An arginine in the middle of a helix gives this site its character: a long, positively charged side chain rising from a surface that is otherwise largely greasy, with leucines, alanines, a proline and a tyrosine close by. It belongs to ribonuclease VapC from *Brachybacterium nesterenkovii*, the toxin half of a toxin–antitoxin pair. The binder is a nanobody, a single antibody domain that reaches its target mainly through three loops, CDR1, CDR2 and CDR3. Every structure and every binding outcome described here comes from computation; none has been measured at the bench.

Target, ribonuclease VapC: MTAPTDLAVLDASIVIAAQNPAEPLHDRVLSLLDEAAGLPWILHPLTHTELLVLPARAGGADAVARYQGLLTELGIEAAEPDGPADLHRREARVELAELRARTGLKLPDAAVLHLAVGTGALLLTLDERLARAARDEGVEVLGF
Starting nanobody: EVQLVESGGGLVQAGGSLRLSCVASGITFSLDNVAWYRQPPGNERDWVATILGIILLYADSVKGRFTVSRDNAKNTLYLQMNSLEPEDTATYYCWDFERDIWGQGTLVTVSS

Folding the sequences together gives this model.
Amino acid sequence: MTAPTDLAVLDASIVIAAQNPAEPLHDRVLSLLDEAAGLPWILHPLTHTELLVLPARAGGADAVARYQGLLTELGIEAAEPDGPADLHRREARVELAELRARTGLKLPDAAVLHLAVGTGALLLTLDERLARAARDEGVEVLGF
Amino acid sequence: EVQLVESGGGLVQAGGSLRLSCVASGITFSLDNVAWYRQPPGNERDWVATILGIILLYADSVKGRFTVSRDNAKNTLYLQMNSLEPEDTATYYCWDFERDIWGQGTLVTVSS
């Protein structure tokens, strides 16, 4: 039985595999996204940044702008400012630090998890360590 | 090692069309992350188009006129250039930006 959630957090591995048919888990990821199709899909700002690296390398600011437009057309948005995981808030930074400390995750993965915990979101990831840590924190996971 | 070779350049009248090819060879090669750049005479290289997996990205200056496609069985990427203008005159390069490998370029000259 699926827990009631009102959005899904995607990590970079999900988006990269979805956009590239040569990725080994491409078809698996499309299936996962279909399972989450009824939810809004959001990215942690660091995940959004990570996804822009290849477009930036390939074609600079113009390619980045085009790629951002395509993410928007697919319904993939960055997390809103002022949300529970907004790191401009001191309390959010303390929460993230504590989460990183107890899970042992590297900071980017801990930040993704922090967003999922704070929003009560379903987490989509292909990263086994992130998935395991998320389940330990009570986050519902699709992927691993 | 991966090698990229562009071909299909030449002289064409304004309003005409050309199709460029970028042929890849090597042990294991995929055309999933390749960009087209062009270098007009006396100028720096400009971005033209990128394949990023299934996503196709085009510079504003070529959108609607140029189309990228690929044939993975032949390890070939194509750049179809329509409605060519003198400003499209350049040496065109393909670039595997994951492996940082450039082709040697093919010259396109568009005359009025």
């Amino acid at each position: 039985m699926t827990a009631p959630t009102d959005l899904a957090v995607l990590d970079a591995s999900i988006v990269i595999a979805a956009q590239n048919p040569a990725e080994p888990l491409h078809d698996r990821v499309l299936s996962l996204l279909d399972e989450a199709a009824g939810l809004p899909w959001i990215l942690h700002p660091l995940t959004h940044t990570e996804l822009l690296v290849l477009p930036a390398r390939a074609g600079g600011a113009d390619a980045v702008a085009r790629y951002q437009g395509l993410l928007t057309e697919l319904g993939i948005e960055a997390a809103e400012p002022d949300g529970p995981a907004d790191l401009h808030r001191r309390e959010a930074r303390v929460e993230l630090a504590e989460l990183r400390a107890r899970t042992g995750l590297k900071l980017p993965d801990a930040a993704v998890l922090h967003l999922a915990v704070g929003t009560g979101a379903l987490l989509l990831t292909l990263d086994e360590r992130l998935a395991r840590a998320a389940r330990d924190e009570g986050v519902e996971v699709l992927g691993f | 090692e991966v090698q990229l070779v562009e071909s299909g350049g030449g002289l064409v009248q304004a309003g005409g069309s050309l199709r460029l090819s970028c042929v890849a060879s090597g042990i294991t090669f995929s055309l999933d992350n390749v960009a087209w750049y062009r270098q007009p005479p006396g100028n720096e290289r400009d971005w033209v188009a990128t394949i990023l997996g299934i996503i196709l990205l085009y510079a504003d200056s070529v959108k609607g006129r140029f189309t990228v496609s690929r044939d993975n069985a032949k390890n070939t990427l194509y750049l179809q250039m329509n409605s060519l203008e003198p400003e499209d005159t350049a040496t065109y390069y393909c670039w595997d930006f994951e492996r940082d490998i450039w082709g040697q370029g093919t010259l396109v000259t568009v005359s009025s």

Numbering runs sequentially along each chain, so the nanobody numbers follow no antibody scheme. The arginine is R66 of the target. In the starting model the binder's D60 forms a salt bridge with it, while the binder's K63, also positive, sits nearby. CDR2 supplies much of the remaining contact: T50 rests against target A58, L52 against P55 and Y67, I54 against Q19 and P21, I55 against Q19, Y67 and L70, and L57 against A63, R66 and Y67. From CDR3, W95 covers R57 and A58, and F97 covers L54 and A58. In CDR1, D32 lies on N20.

The first candidate combines I to Y at position 55 in CDR2 with W to E at position 95 in CDR3. Compared with the starting design, the pair is predicted to reduce affinity for the target. I55 had been lying against target Q19, Y67 and L70, and W95 against R57 and A58. The model finds no dependable placement for the new side chains, so their contacts remain unknown. A plausible reason is that glutamate gives up the broad aromatic surface of tryptophan, but the two replacements are not separated. The starting design stays in place.

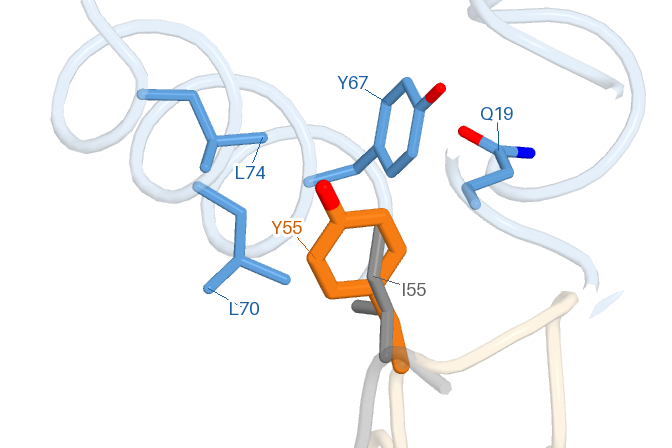
I to Y at position 55, drawn with target residues Q19, Y67, L70 and L74 in blue, the old side chain in gray and the new one in orange. Dashes in these pictures mark polar contacts in a single prediction; the description keeps to bonds found in a majority of the models.

Next come three replacements in CDR2: L to H at position 52, I to R at position 55 and L to Y at position 56. Together they yield a binder that, compared to the best design so far, is expected to grip the target far less firmly. L52 had covered target P55 and Y67, I55 had covered Q19, Y67 and L70, and L56 had only grazed L70. The modelled pose is too uncertain to show what replaces these contacts. Polar histidine and charged arginine probably suit this greasy surface poorly, though no single change can be blamed. None is kept.

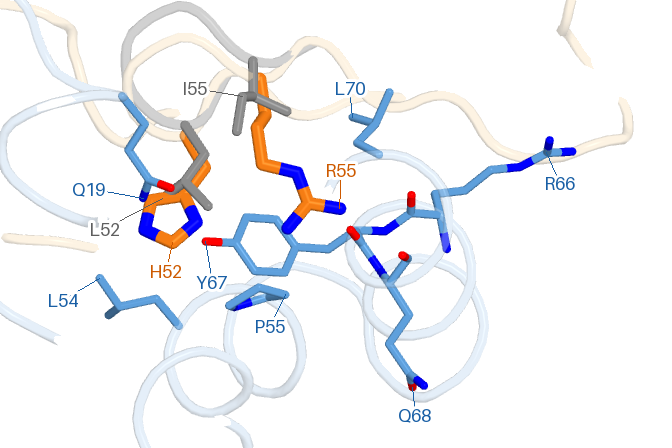
L to H at position 52 and I to R at position 55, laid onto the earlier design's pose beside target residues Q19, L54, P55, R66, Y67, Q68 and L70.

The following candidate carries G to R at position 53 and L to F at position 56, both in CDR2. Looking at this pair, the predicted binding verdict is strongly unfavorable. G53 has no side chain and makes only light contact with target Q19, N20 and P21; L56 merely brushes L70. Again the model gives no trustworthy view of the new contacts. Arginine brings a great deal of bulk to a spot that held almost none, which may be the difficulty, but the phenylalanine came with it. The starting design still stands.

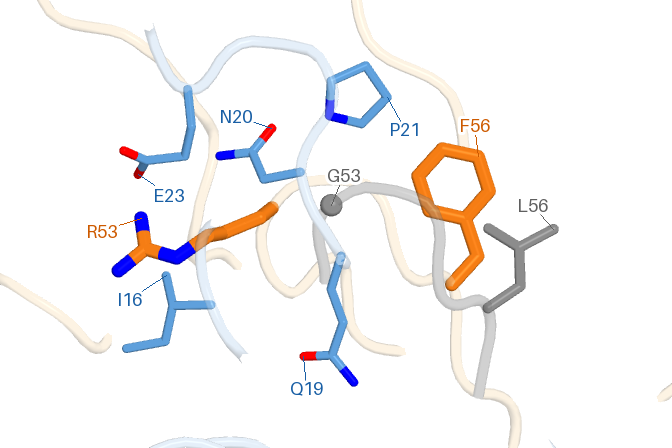
G to R at position 53 and L to F at position 56, with target residues I16, Q19, N20, P21 and E23.

A single replacement follows, F to H at position 97 in CDR3. Under this variant, interaction with the target is expected to be disfavoured. F97 had rested on target L54 and A58, while its backbone formed a hydrogen bond to R57. Where histidine would settle is not clear from the model. Histidine is smaller and more polar than phenylalanine, so it probably makes a weaker partner for leucine and alanine. Because nothing else changed, the predicted loss belongs to this position. Phenylalanine remains.

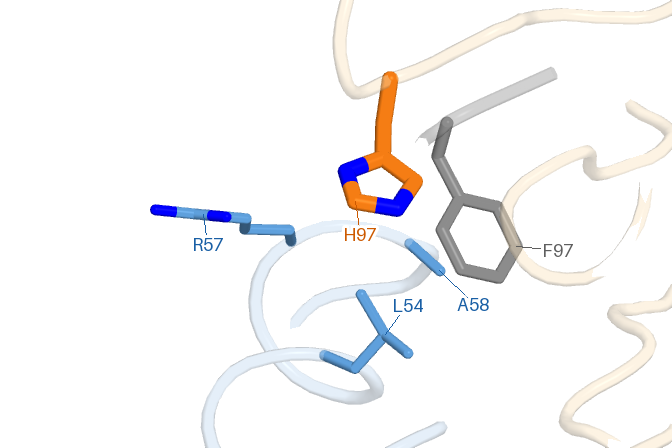
F to H at position 97, with target residues L54, R57 and A58.

Another single replacement is T to I at position 50, at the start of CDR2. Compared with the best design so far, it is predicted to enhance affinity for the target by a large margin. Both side chains lie against target A58, but isoleucine offers more greasy surface to that alanine, a likely part of the gain. Elsewhere, the side chain of D32 picks up a hydrogen bond to the backbone of A22, while Y37 no longer rests on A58 and L57 no longer touches Y67. T to I at position 50 is carried forward.

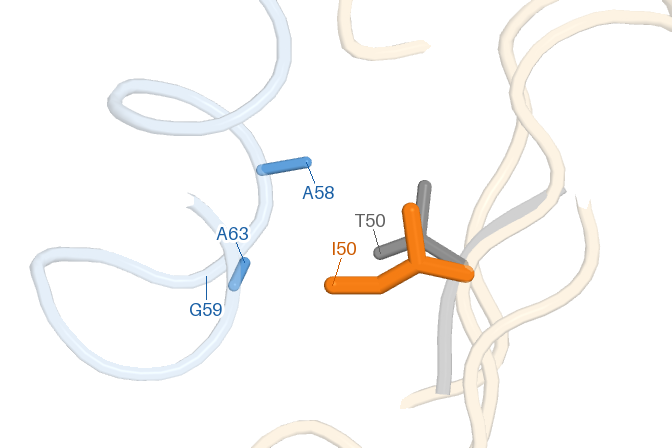
T to I at position 50, with target residues A58, G59 and A63.

The next candidate, built on I50, joins S to G at position 30 in CDR1, I to V at position 54 in CDR2 and F to H at position 97 in CDR3. It yields a binder that, compared to the best design so far, is predicted to grip the target much less firmly. V54 keeps everything I54 had: the backbone-to-backbone hydrogen bond with Q19 and the contacts with Q19 and P21. G30 still makes only slight contact, now with N20 as well as A22. H97 stays near L54 and R57 and hydrogen-bonds to R57, but it no longer covers A58. The D32 bond to A22 also disappears, as does the contact of W95 with R57. The weaker greasy contact at position 97 fits the earlier result there, but the three replacements cannot be told apart. All are dropped.

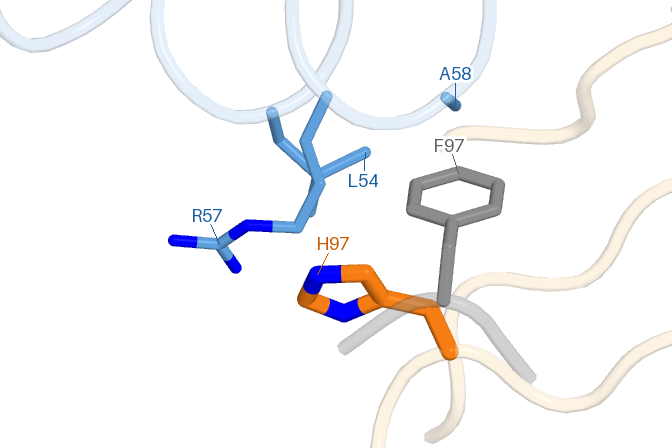
F to H at position 97 on the later design, with target residues L54, R57 and A58.

Three CDR2 replacements make up the next candidate: L to Y at position 52, G to N at position 53 and L to Y at position 57. Looking at them together, the predicted binding verdict is heavily unfavorable. L52 had touched target L54, P55 and Y67, and L57 had lain along A63 and R66, with G53 skimming Q19, N20 and P21. The new arrangement cannot be read from the model. Two larger, more polar tyrosines in place of leucines, plus a side chain where glycine had none, may simply fit badly. The design with I50 is unchanged.

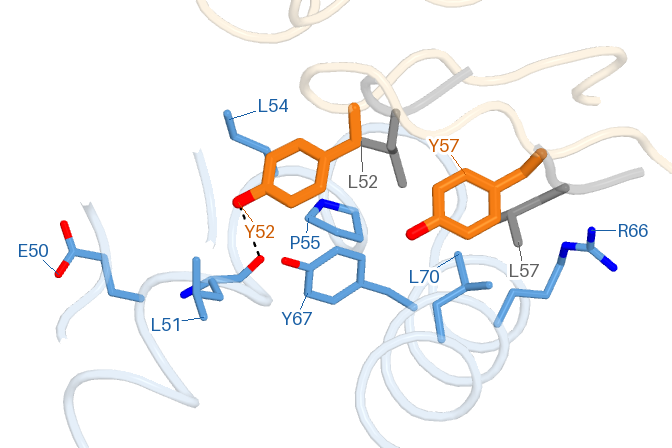
L to Y at positions 52 and 57, with target residues E50, L51, L54, P55, R66, Y67 and L70.

N to Y at position 33 in CDR1 comes next, alone. Under this variant, interaction with the target is expected to be essentially unaffected. N33 had only skirted target N20 and L54. Y33 gains a hydrogen bond to N20 and settles more fully against L54, yet the D32 bond to the backbone of A22 is lost. Gain and loss may roughly cancel. The replacement is not carried forward.

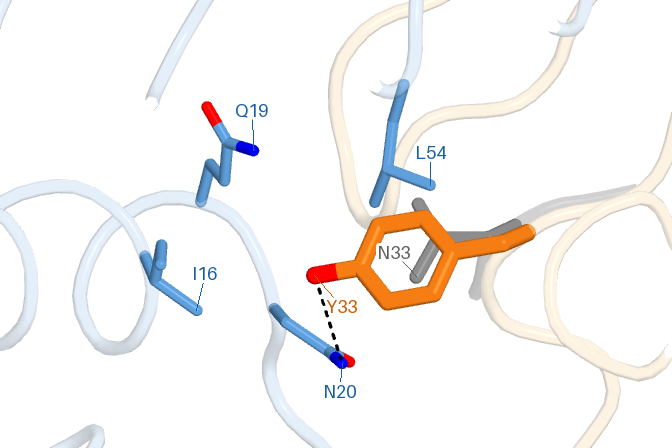
N to Y at position 33, with target residues I16, Q19, N20 and L54.

The next candidate pairs D to H at position 32 in CDR1 with Y to Q at position 58 in CDR2. Compared with the best design so far, it is predicted to preserve affinity for the target. H32 rests on target N20 and A22, giving up the hydrogen bond that D32 made to the backbone of A22. At position 58 the bond to R66 comes from the binder's own backbone, so it survives the change of side chain. That may help explain the small effect. Neither replacement is kept.

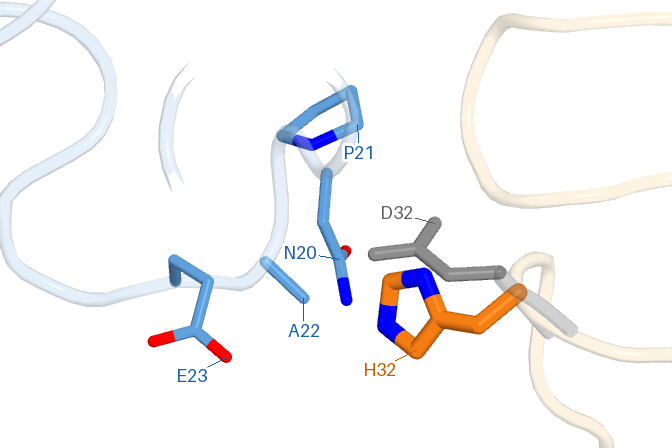
D to H at position 32, with target residues N20, P21, A22 and E23.

Two small replacements in CDR2 follow: G to A at position 53 and I to V at position 55. They yield a binder that, compared to the best design so far, is predicted to grip the target far less firmly. G53 had made slight contact with target Q19, N20 and P21, and I55 had covered Q19, Y67 and L70. What the new residues touch is left unresolved. Both changes are modest in size and neither adds charge, so the contacts do not explain so large a predicted loss. Both are set aside.

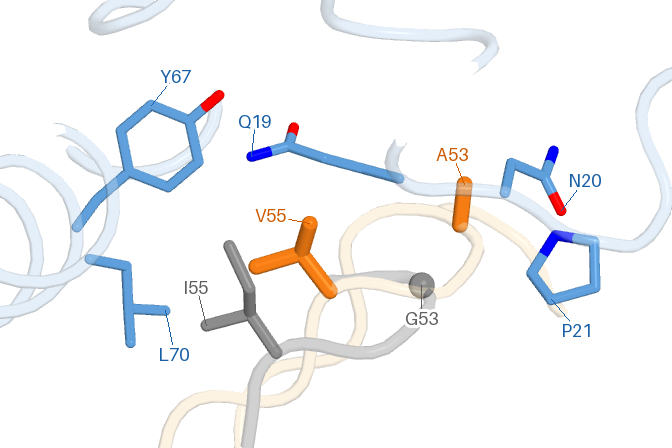
I to V at position 55 and G to A at position 53, with target residues Q19, N20, P21, Y67 and L70.

F to D at position 97 in CDR3 is tried by itself. Looking at this replacement, the predicted binding verdict is markedly unfavorable. F97 had been in contact with target L54, R57 and A58, with its backbone bonded to R57. The aspartate has no reliable modelled position. A short, negatively charged side chain cannot replace the greasy surface phenylalanine offers L54 and A58, and the nearby positive charge of R57 evidently does not make up for it in the prediction. F97 stays.

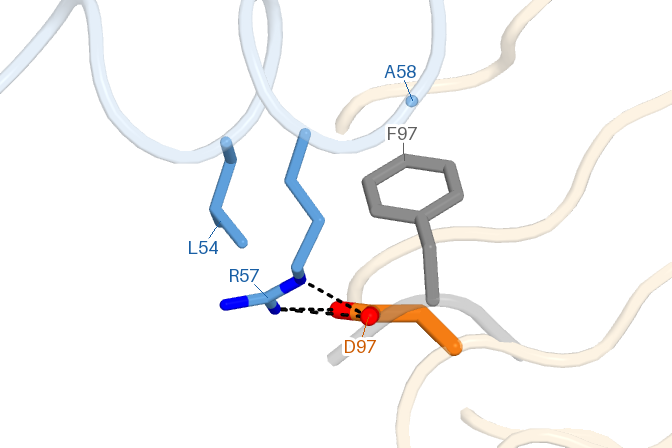
F to D at position 97, with target residues L54, R57 and A58.

The next candidate combines D to L at position 32 in CDR1 with I to V at position 55 in CDR2. Under this variant, interaction with the target is expected to be favoured. D32 had touched N20 and bonded to the backbone of A22; L32 instead lies against P21 and A22, a greasy match that may contribute. V55 is smaller than isoleucine and keeps Y67 while releasing Q19 and L70, and L57 regains contact with Y67. The gain belongs to the pair, since neither change is isolated. Both L32 and V55 are carried forward, alongside I50.

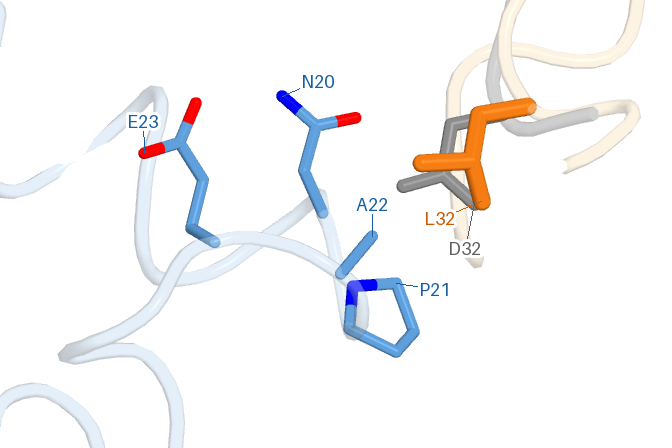
D to L at position 32, with target residues N20, P21, A22 and E23.

L to R at position 52 and G to I at position 53, neighbors in CDR2, are replaced together. Compared with the best design so far, the pair is predicted to reduce affinity for the target severely. L52 had covered target P55 and Y67, and G53 had lightly met Q19, N20 and P21. The pose is too unsure for the new contacts to be described. A charged arginine is likely a poor substitute for leucine beside proline, while isoleucine adds bulk at the glycine position; the shares are unknown. Neither is kept.

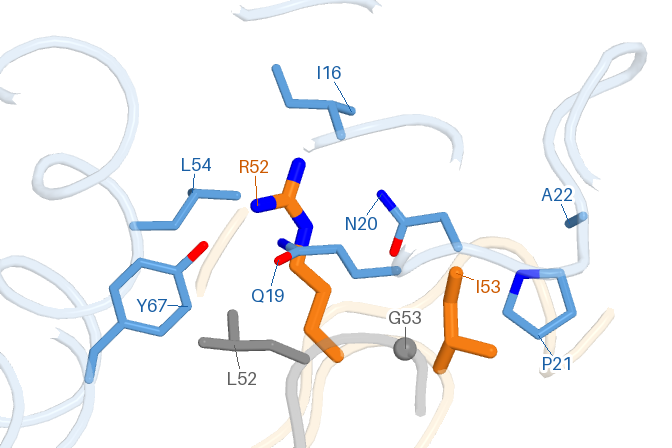
L to R at position 52 and G to I at position 53, laid onto the earlier design's pose beside target residues I16, Q19, N20, P21, A22, L54 and Y67.

Another candidate holds T to G at position 28 and N to Y at position 33, both in CDR1, with L to I at position 52 in CDR2. It yields a binder that, compared to the best design so far, is predicted to grip the target more firmly. Position 28 has no lasting contact before or after. Y33 now rests squarely on L54, which N33 only grazed, and I52 covers L54 and P55, letting go of Y67. L32 loses its firmer contact with A22. More greasy and aromatic surface around L54 is a reasonable explanation, though the gain cannot be divided among the three. G28, Y33 and I52 all join the best design so far.

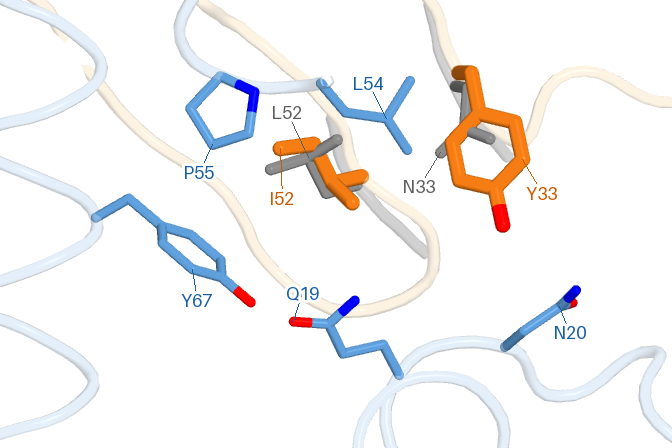
L to I at position 52 and N to Y at position 33, with target residues Q19, N20, L54, P55 and Y67.

The next candidate changes L to H at position 32 in CDR1 and I to S at position 52 in CDR2. Looking at the two together, the predicted binding verdict is deeply unfavorable. L32 had been making only light contact with N20, P21 and A22, whereas I52 lay against L54 and P55. No settled pose shows where the new side chains go. Serine is small and polar, so it probably leaves L54 and P55 without their greasy partner, but the histidine changes at the same time. Both are rejected.

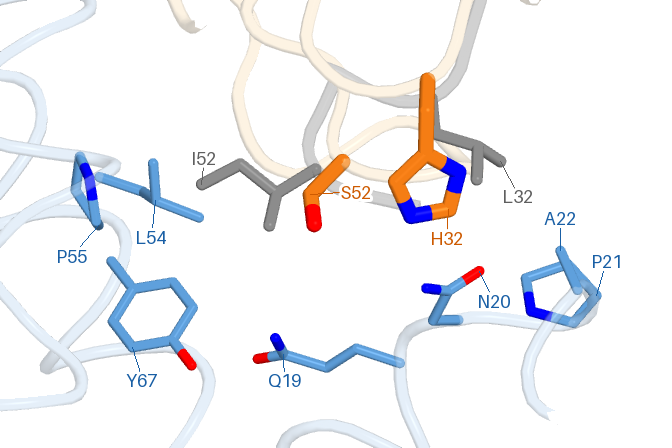
I to S at position 52 and L to H at position 32, laid onto the earlier design's pose beside target residues Q19, N20, P21, A22, L54, P55 and Y67.

The overall best design therefore carries G28, L32, Y33, I50, I52 and V55, and its predicted affinity is far better than that of the start.

Best design: EVQLVESGGGLVQAGGSLRLSCVASGIGFSLLYVAWYRQPPGNERDWVAIIIGIVLLYADSVKGRFTVSRDNAKNTLYLQMNSLEPEDTATYYCWDFERDIWGQGTLVTVSS

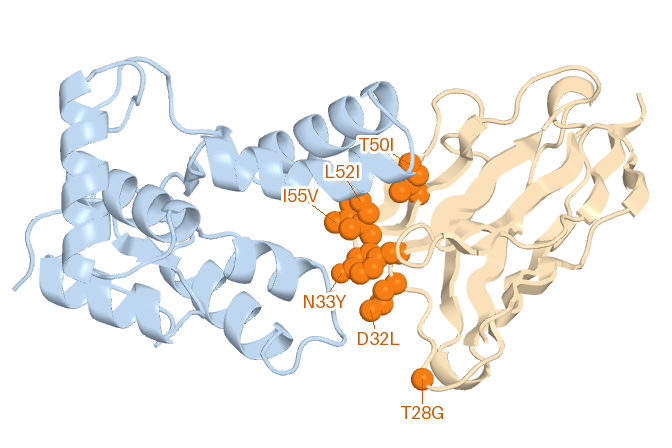
The whole complex of the best design, with the target in pale blue, the binder in pale orange and the side chains that differ from the start as orange spheres.

What the predictions favor on this target is a greasy, well-shaped surface around one charged contact. The clearest lessons come from single replacements. Position 50 favors isoleucine over threonine against A58. Position 97 favors phenylalanine against L54 and A58; both histidine and aspartate are predicted to weaken binding there, aspartate more so.

Other lessons are less certain because changes came together. Position 52 appears to want a branched greasy side chain, leucine or isoleucine, near L54 and P55: every candidate with histidine, tyrosine, arginine or serine there fares far worse, always with another change. Position 53 is best left as glycine, since alanine, asparagine, isoleucine and arginine all appear in much weaker candidates, though never alone. At position 55, valine occurs in both a gain and a heavy loss, so it seems acceptable when G53 is intact, while tyrosine and arginine appear only in losses. Tyrosine at position 33 is neutral alone and part of a later gain, and leucine at position 32 also arrives within a gain.

Around R66, the salt bridge from D60 and the backbone bond from Y58 are worth keeping, and K63, a like charge close by, is an untested place to look for improvement. W47, against G59, D62, A63 and R66, was never varied either. The changes to avoid first are polar or charged side chains facing L54, P55 and A58, and added bulk at G53.